Nanobody variants against a bacterial DUF4326 domain-containing protein

Target sequence: MPERIQQRRTAGWRKPENTVSVARPGPWGNPWRVGQSALIEWPYAAPTGTPVQVREVPVTAVLAVELYRIAIGPAADEVRAELAGKNLMCFCPLDQPCHADVLLEIANG

Starting nanobody, with each chain numbered sequentially: QLQLVESGGGLVQAGGSMRLSCAASRNIGSYEMGWHRQAPGKQRELVAKILFRKTDYADSVKGRFTISRDNTKNTVYLQMNSLKVEDTAVYYCAARDMGIIEDYWGQGTQVTVSS

All structures and binding outcomes here are computed predictions, not measurements.

1. Q: What happens on mutating the binder's phenylalanine 52 to leucine in CDR2 and isoleucine 101 to leucine in CDR3? A: The pair is predicted to be harmful, so the start remains the running best. Phe52 originally sits among the target's Trp28, Tyr68, Ala71 and Ile72, while Ile101 rests against target Glu41. The variant cannot be placed reliably, and neither mutation can be blamed alone.

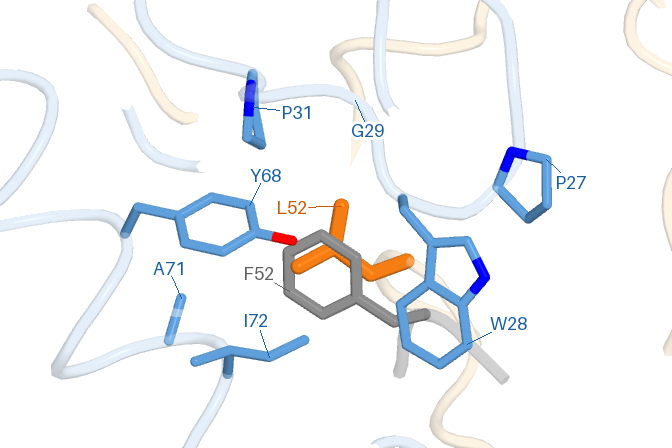
Phenylalanine 52 to leucine near target Trp28, Tyr68 and Ile72, with the old side chain gray, the new one orange and target residues blue. In every panel, a dashed line is a polar contact in that particular model; the discussion ignores those that don't recur across predictions.

2. Q: How does mutating only the binder's phenylalanine 52 to alanine fare? A: It is predicted to destabilize the complex and is dropped. No dependable pose emerges, but a methyl group probably cannot fill the hydrophobic space that the ring occupies beside target Trp28 and Tyr68.

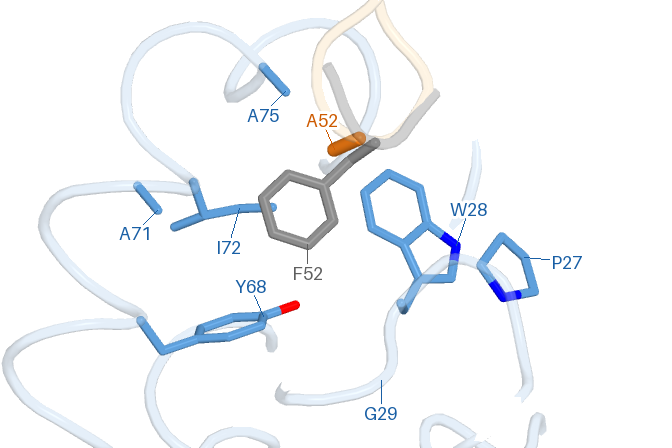
Phenylalanine 52 to alanine, overlaid on the earlier pose beside target Trp28, Tyr68 and Ile72.

3. Q: What about the binder's phenylalanine 52 to methionine? A: This too is predicted to be harmful, and Phe52 stays. The new contacts are uncertain. Methionine is large and nonpolar but flexible, which suggests that this target patch prefers the shape of a flat aromatic ring.

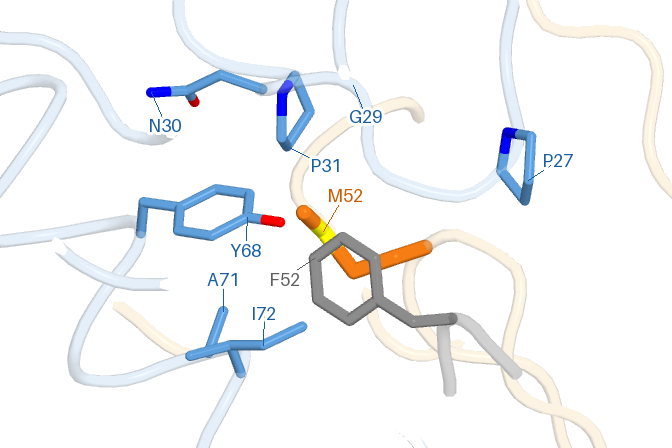
Phenylalanine 52 to methionine near target Tyr68, Ala71 and Ile72.

4. Q: What follows from mutating arginine 53 to tyrosine in the binder's CDR2? A: The mutation is predicted to be harmless but brings no gain, so it is not kept. Arg53 lies against target Pro27, Trp28 and Glu78 and forms a salt bridge with Glu82; Tyr53 instead meets target Pro74, Ala75 and Glu78. New polar contacts may offset the lost bridge: binder Ser30, Asp97 and Gly99 engage target Arg24, Arg33 and Pro31, respectively.

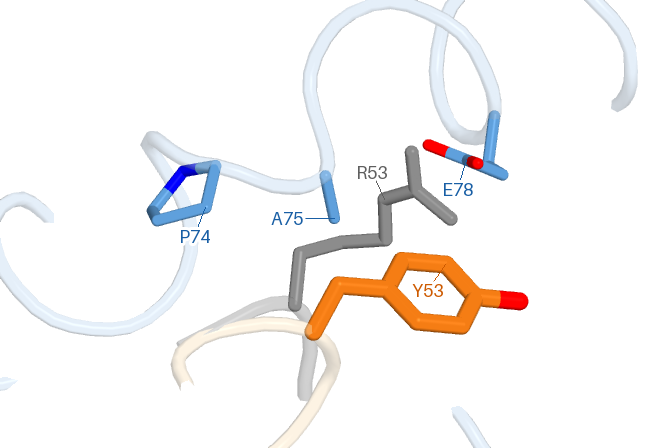
Arginine 53 to tyrosine near target Pro74, Ala75 and Glu78, with the old binder overlaid on the new pose.

5. Q: What does serine 30 to aspartate do in the binder's CDR1? A: Its predicted effect is neutral, and the running best stands. The residue leaves target Pro31 and Trp32 for Gly29 and Arg24, pairing its negative charge with the arginine. Binder Asp97, Gly99 and Ile101 also gain contacts, so the contacts do not explain the lack of improvement.

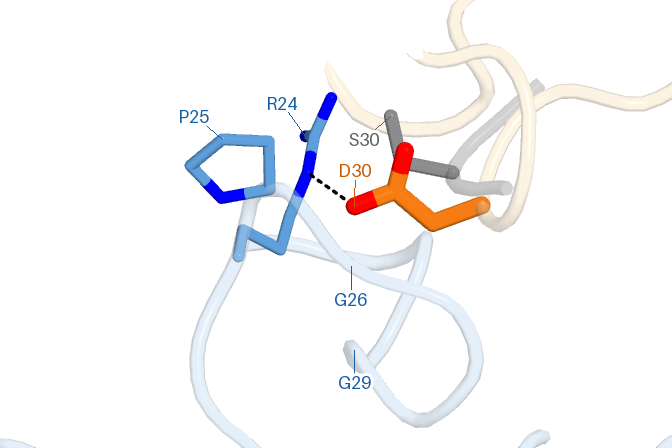
Serine 30 to aspartate near target Arg24 and Gly29, with the old binder overlaid on the new pose.

6. Q: How does the binder's serine 30 to glycine compare? A: It is predicted to be helpful and becomes the running best. Where serine rests on target Pro31 and Trp32, glycine only grazes them. The pose shifts, and binder Met98 reaches target Pro74. Losing the side chain may let the loop settle more comfortably.

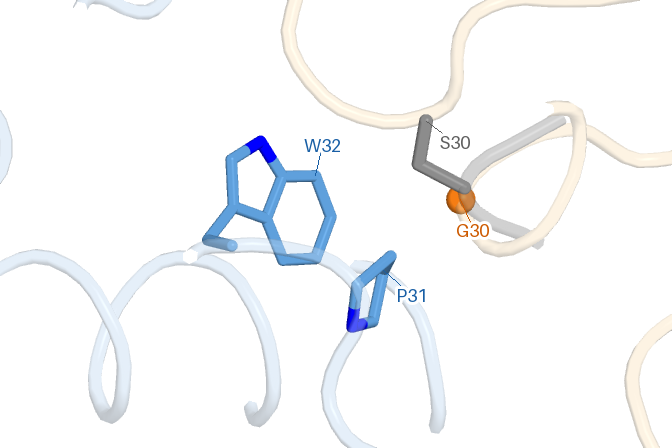
Serine 30 to glycine beside target Pro31 and Trp32.

7. Q: What comes of combining the binder's glycine 30 to phenylalanine with arginine 53 to valine? A: Together they are predicted to destabilize the complex severely, and both are discarded. The pose is unresolved. Valine cannot keep Arg53's salt bridge to target Glu82, and a ring at binder position 30 may crowd target Pro31 and Trp32, but this round cannot separate the effects.

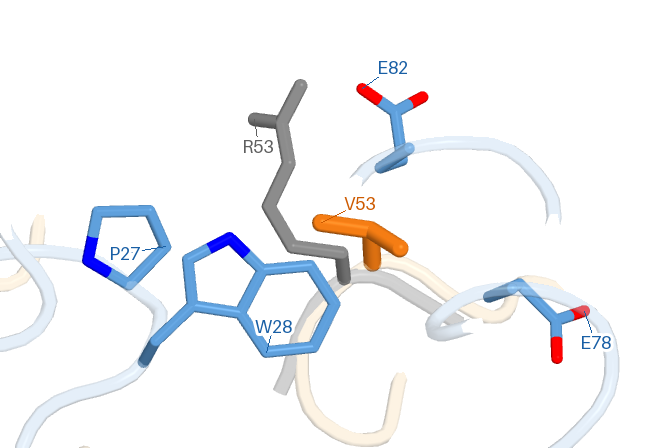
Arginine 53 to valine near target Pro27, Trp28 and Glu82.

8. Q: What is the effect of the binder's phenylalanine 52 to arginine? A: It is predicted to be very harmful, leaving the running best unchanged. Although there is no trustworthy pose to inspect, the likely cost is bringing a charge into the nonpolar patch of target Trp28, Tyr68, Ala71 and Ile72.

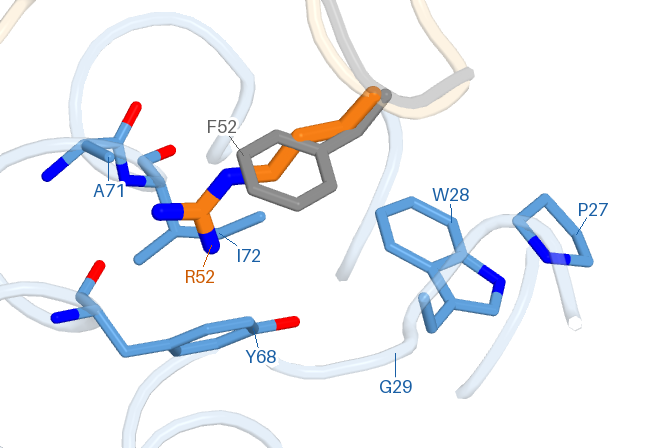
Phenylalanine 52 to arginine, overlaid on the earlier pose beside target Trp28, Tyr68 and Ile72.

9. Q: How does the binder respond to lysine 54 to isoleucine in CDR2 plus methionine 98 to tyrosine in CDR3? A: Strong destabilization is predicted, and neither is kept. Beforehand, Lys54 contacts target Ala75 and Glu78, and Met98 contacts target Ala71 and Pro74; afterward, the placement is uncertain. Losing a positive charge near the glutamate could matter, as could tyrosine's rigid bulk.

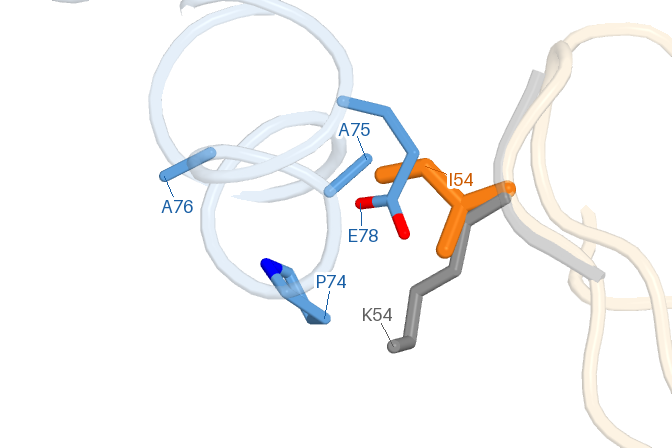
Lysine 54 to isoleucine, overlaid on the earlier pose near target Pro74, Ala75 and Glu78.

10. Q: What happens with asparagine 27 to glutamate and glycine 29 to aspartate in the binder's CDR1? A: The pair is predicted to stabilize the complex greatly and joins Gly30 in the running best. Asn27 and Gly29 only brush target Arg24 and Pro31, respectively. Both new acids form salt bridges with target Arg24, and Glu27 adds one with target Arg33. Elsewhere, binder Asn71 hydrogen-bonds to the target's Pro25 backbone, binder Lys54 reaches target Pro74, and binder Met98 trades target Ala71 and Pro74 for Trp32. Complementary charge probably drives the gain, though neither mutation is tested alone.

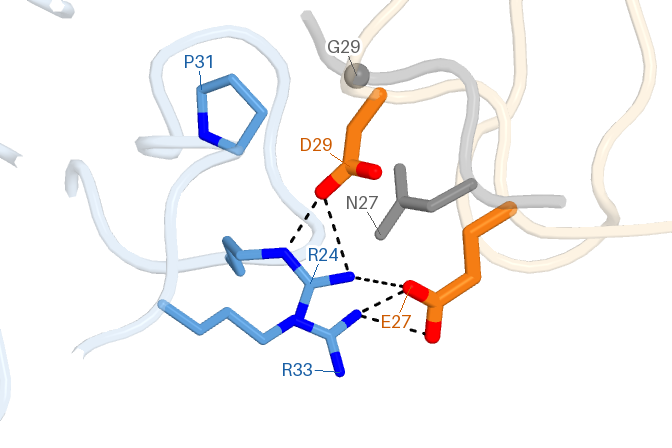
Asparagine 27 to glutamate and glycine 29 to aspartate near target Arg24, Pro31 and Arg33.

11. Q: What does the binder's glycine 30 to asparagine do? A: This mutation is predicted to be very harmful, so Gly30 stays. Glycine skims target Pro31, whereas asparagine contacts target Arg24 and Gly29 and hydrogen-bonds to the target backbone at Gly26 and Gly29. The pose shifts: binder framework residues Asn71 and Thr72 lose contacts with target Pro25, and binder Met98 loses its backbone hydrogen bond to target Tyr44. These losses may outweigh the new bonds.

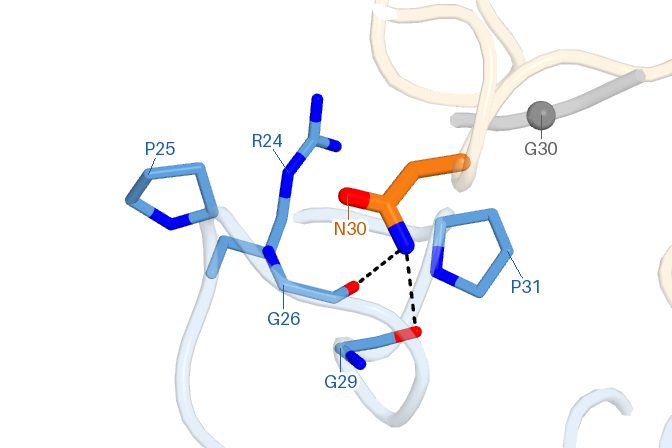
Glycine 30 to asparagine near target Arg24, Gly26 and Gly29.

12. Q: How do glycine 99 to proline and isoleucine 101 to leucine fare in the binder's CDR3? A: They are predicted to destabilize the complex and are set aside. Gly99's backbone hydrogen bond to target Glu41 gives way to one with target Leu39, and the proline lies against target Pro31 and Trp32. Binder residue 101 likewise moves from Glu41 to Leu39. Binder Arg53 gains a contact, but Leu51, Lys54 and Asn71 lose contacts, suggesting a cost beyond CDR3.

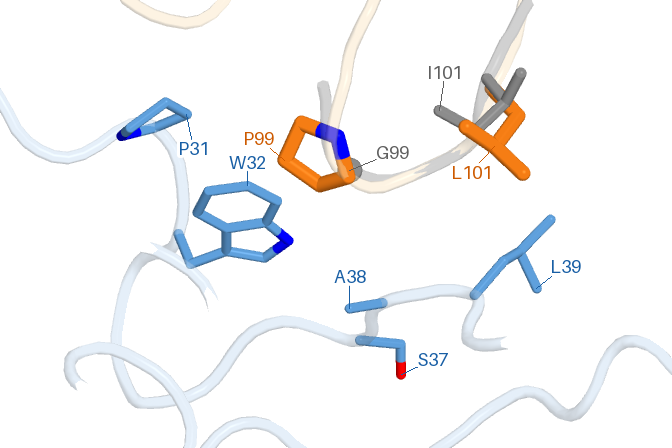
Glycine 99 to proline and isoleucine 101 to leucine near target Pro31, Trp32 and Leu39, with the old binder overlaid on the new pose.

13. Q: What results from the binder's leucine 51 to proline in CDR2 with isoleucine 100 to threonine in CDR3? A: The combination is predicted to be highly harmful and is not adopted. In the running best, Leu51 touches target Pro74, and Ile100 touches target Leu39, Ile40, Glu41 and Val54. The variant has no reliable placement. Proline might distort CDR2, but this round alone cannot assign blame.

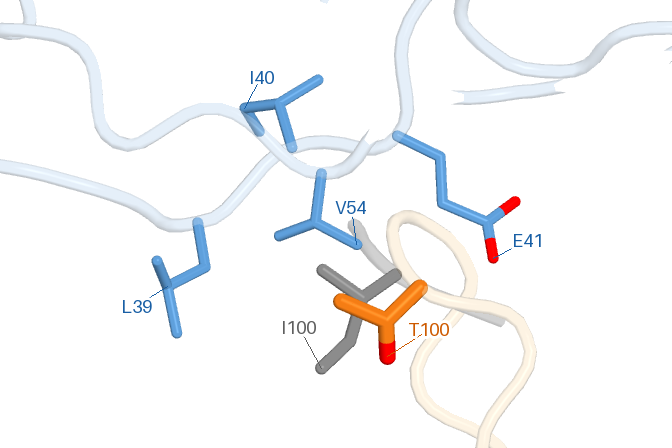
Isoleucine 100 to threonine, overlaid on the earlier pose near target Leu39, Ile40, Glu41 and Val54.

14. Q: What does the binder's isoleucine 100 to threonine do by itself? A: It is predicted to be helpful and enters the running best. The smaller, more polar threonine keeps target Leu39 and Val54 while releasing Ile40 and Glu41, which does not readily explain the gain. The result points to Pro51 as the likely problem in round 13.

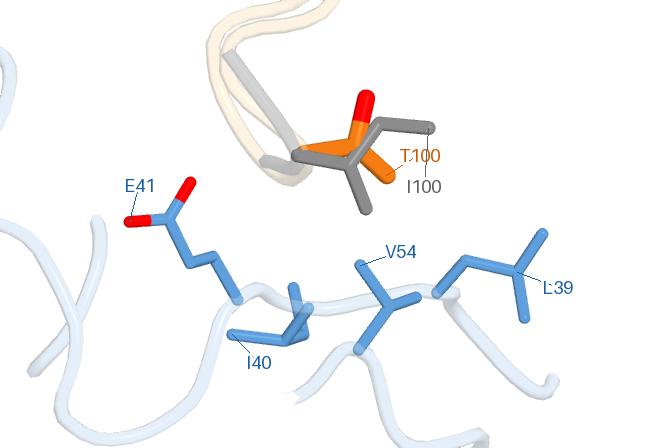
Isoleucine 100 to threonine beside target Leu39, Ile40, Glu41 and Val54.

15. Q: What about the binder's glycine 30 to leucine? A: A less stable complex is predicted, and glycine is retained. Its glancing contact with target Pro31 is replaced by leucine lying against target Arg24, Pro25 and Gly29 in a different pose. The preferred arrangement seems to leave little room for a side chain here.

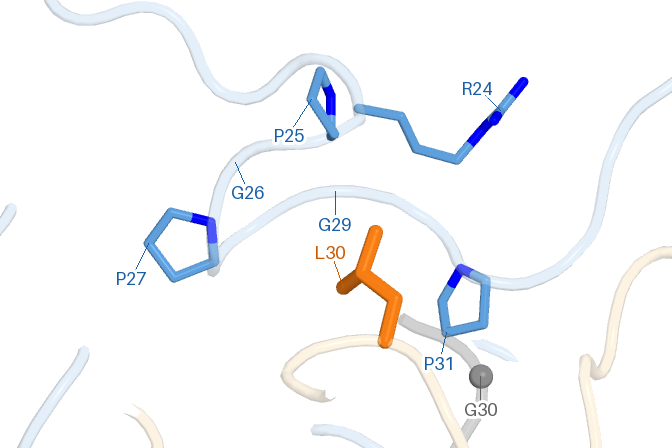
Glycine 30 to leucine near target Arg24, Pro25 and Gly29.

16. Q: How does the binder's glycine 99 to proline fare alone? A: It is predicted to be harmful and is not kept. The backbone hydrogen bond again switches from target Glu41 to Leu39, with proline meeting target Pro31, Trp32 and Ala38. Binder Asp29 and Phe52 gain contacts, but Leu51, Lys54 and Asn71 lose their respective links to target Pro74, Glu78 and Pro25. Round 12 shows the same losses, so proline probably causes them there too.

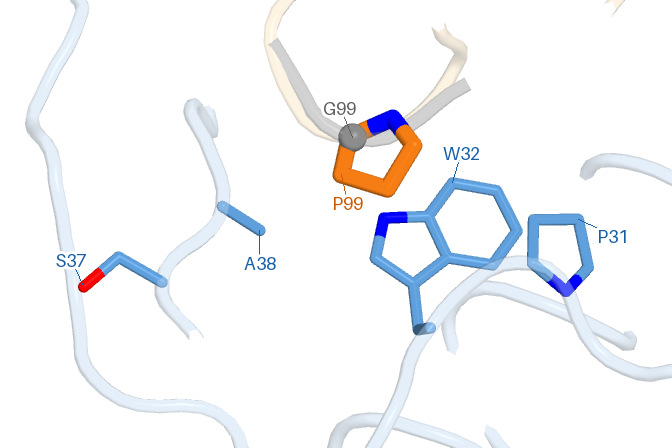
Glycine 99 to proline near target Pro31, Trp32 and Ala38, with the old binder overlaid on the new pose.

The overall best comes from round 14 and is predicted to form a far more stable complex than the start. It carries asparagine 27 to glutamate, glycine 29 to aspartate, serine 30 to glycine and isoleucine 100 to threonine, and its interface is modelled with confidence.

Final sequence: QLQLVESGGGLVQAGGSMRLSCAASREIDGYEMGWHRQAPGKQRELVAKILFRKTDYADSVKGRFTISRDNTKNTVYLQMNSLKVEDTAVYYCAARDMGTIEDYWGQGTQVTVSS

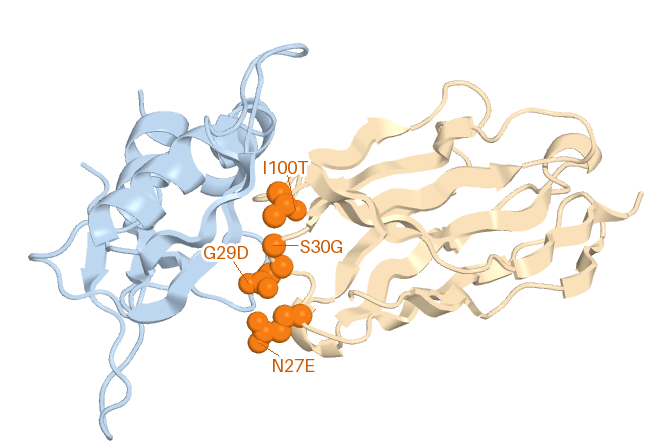
The whole final complex, with the target pale blue, the binder pale orange and side chains that differ from the start as orange spheres.

The predictions favor a binder that combines an aromatic anchor with complementary charges. Binder Phe52 fills the patch of target Trp28, Tyr68, Ala71 and Ile72, and acids at binder positions 27 and 29 pair with target Arg24. Binder Arg53 and Lys54 face target Glu82 and Glu78, although tyrosine is tolerated at 53 in the starting design. In CDR3, the predictions favor threonine over isoleucine at 100, against target Leu39 and Val54, and glycine at 99, bonded to the target's Glu41 backbone. Binder Leu51, Asn71, Thr72, Met98 and Ile101 supply supporting contacts.

The predictions disfavor small, flexible or charged replacements for binder Phe52, a side chain at 30, and proline at 99 and probably at 51. They also suggest judging each new contact by what it displaces elsewhere in the interface.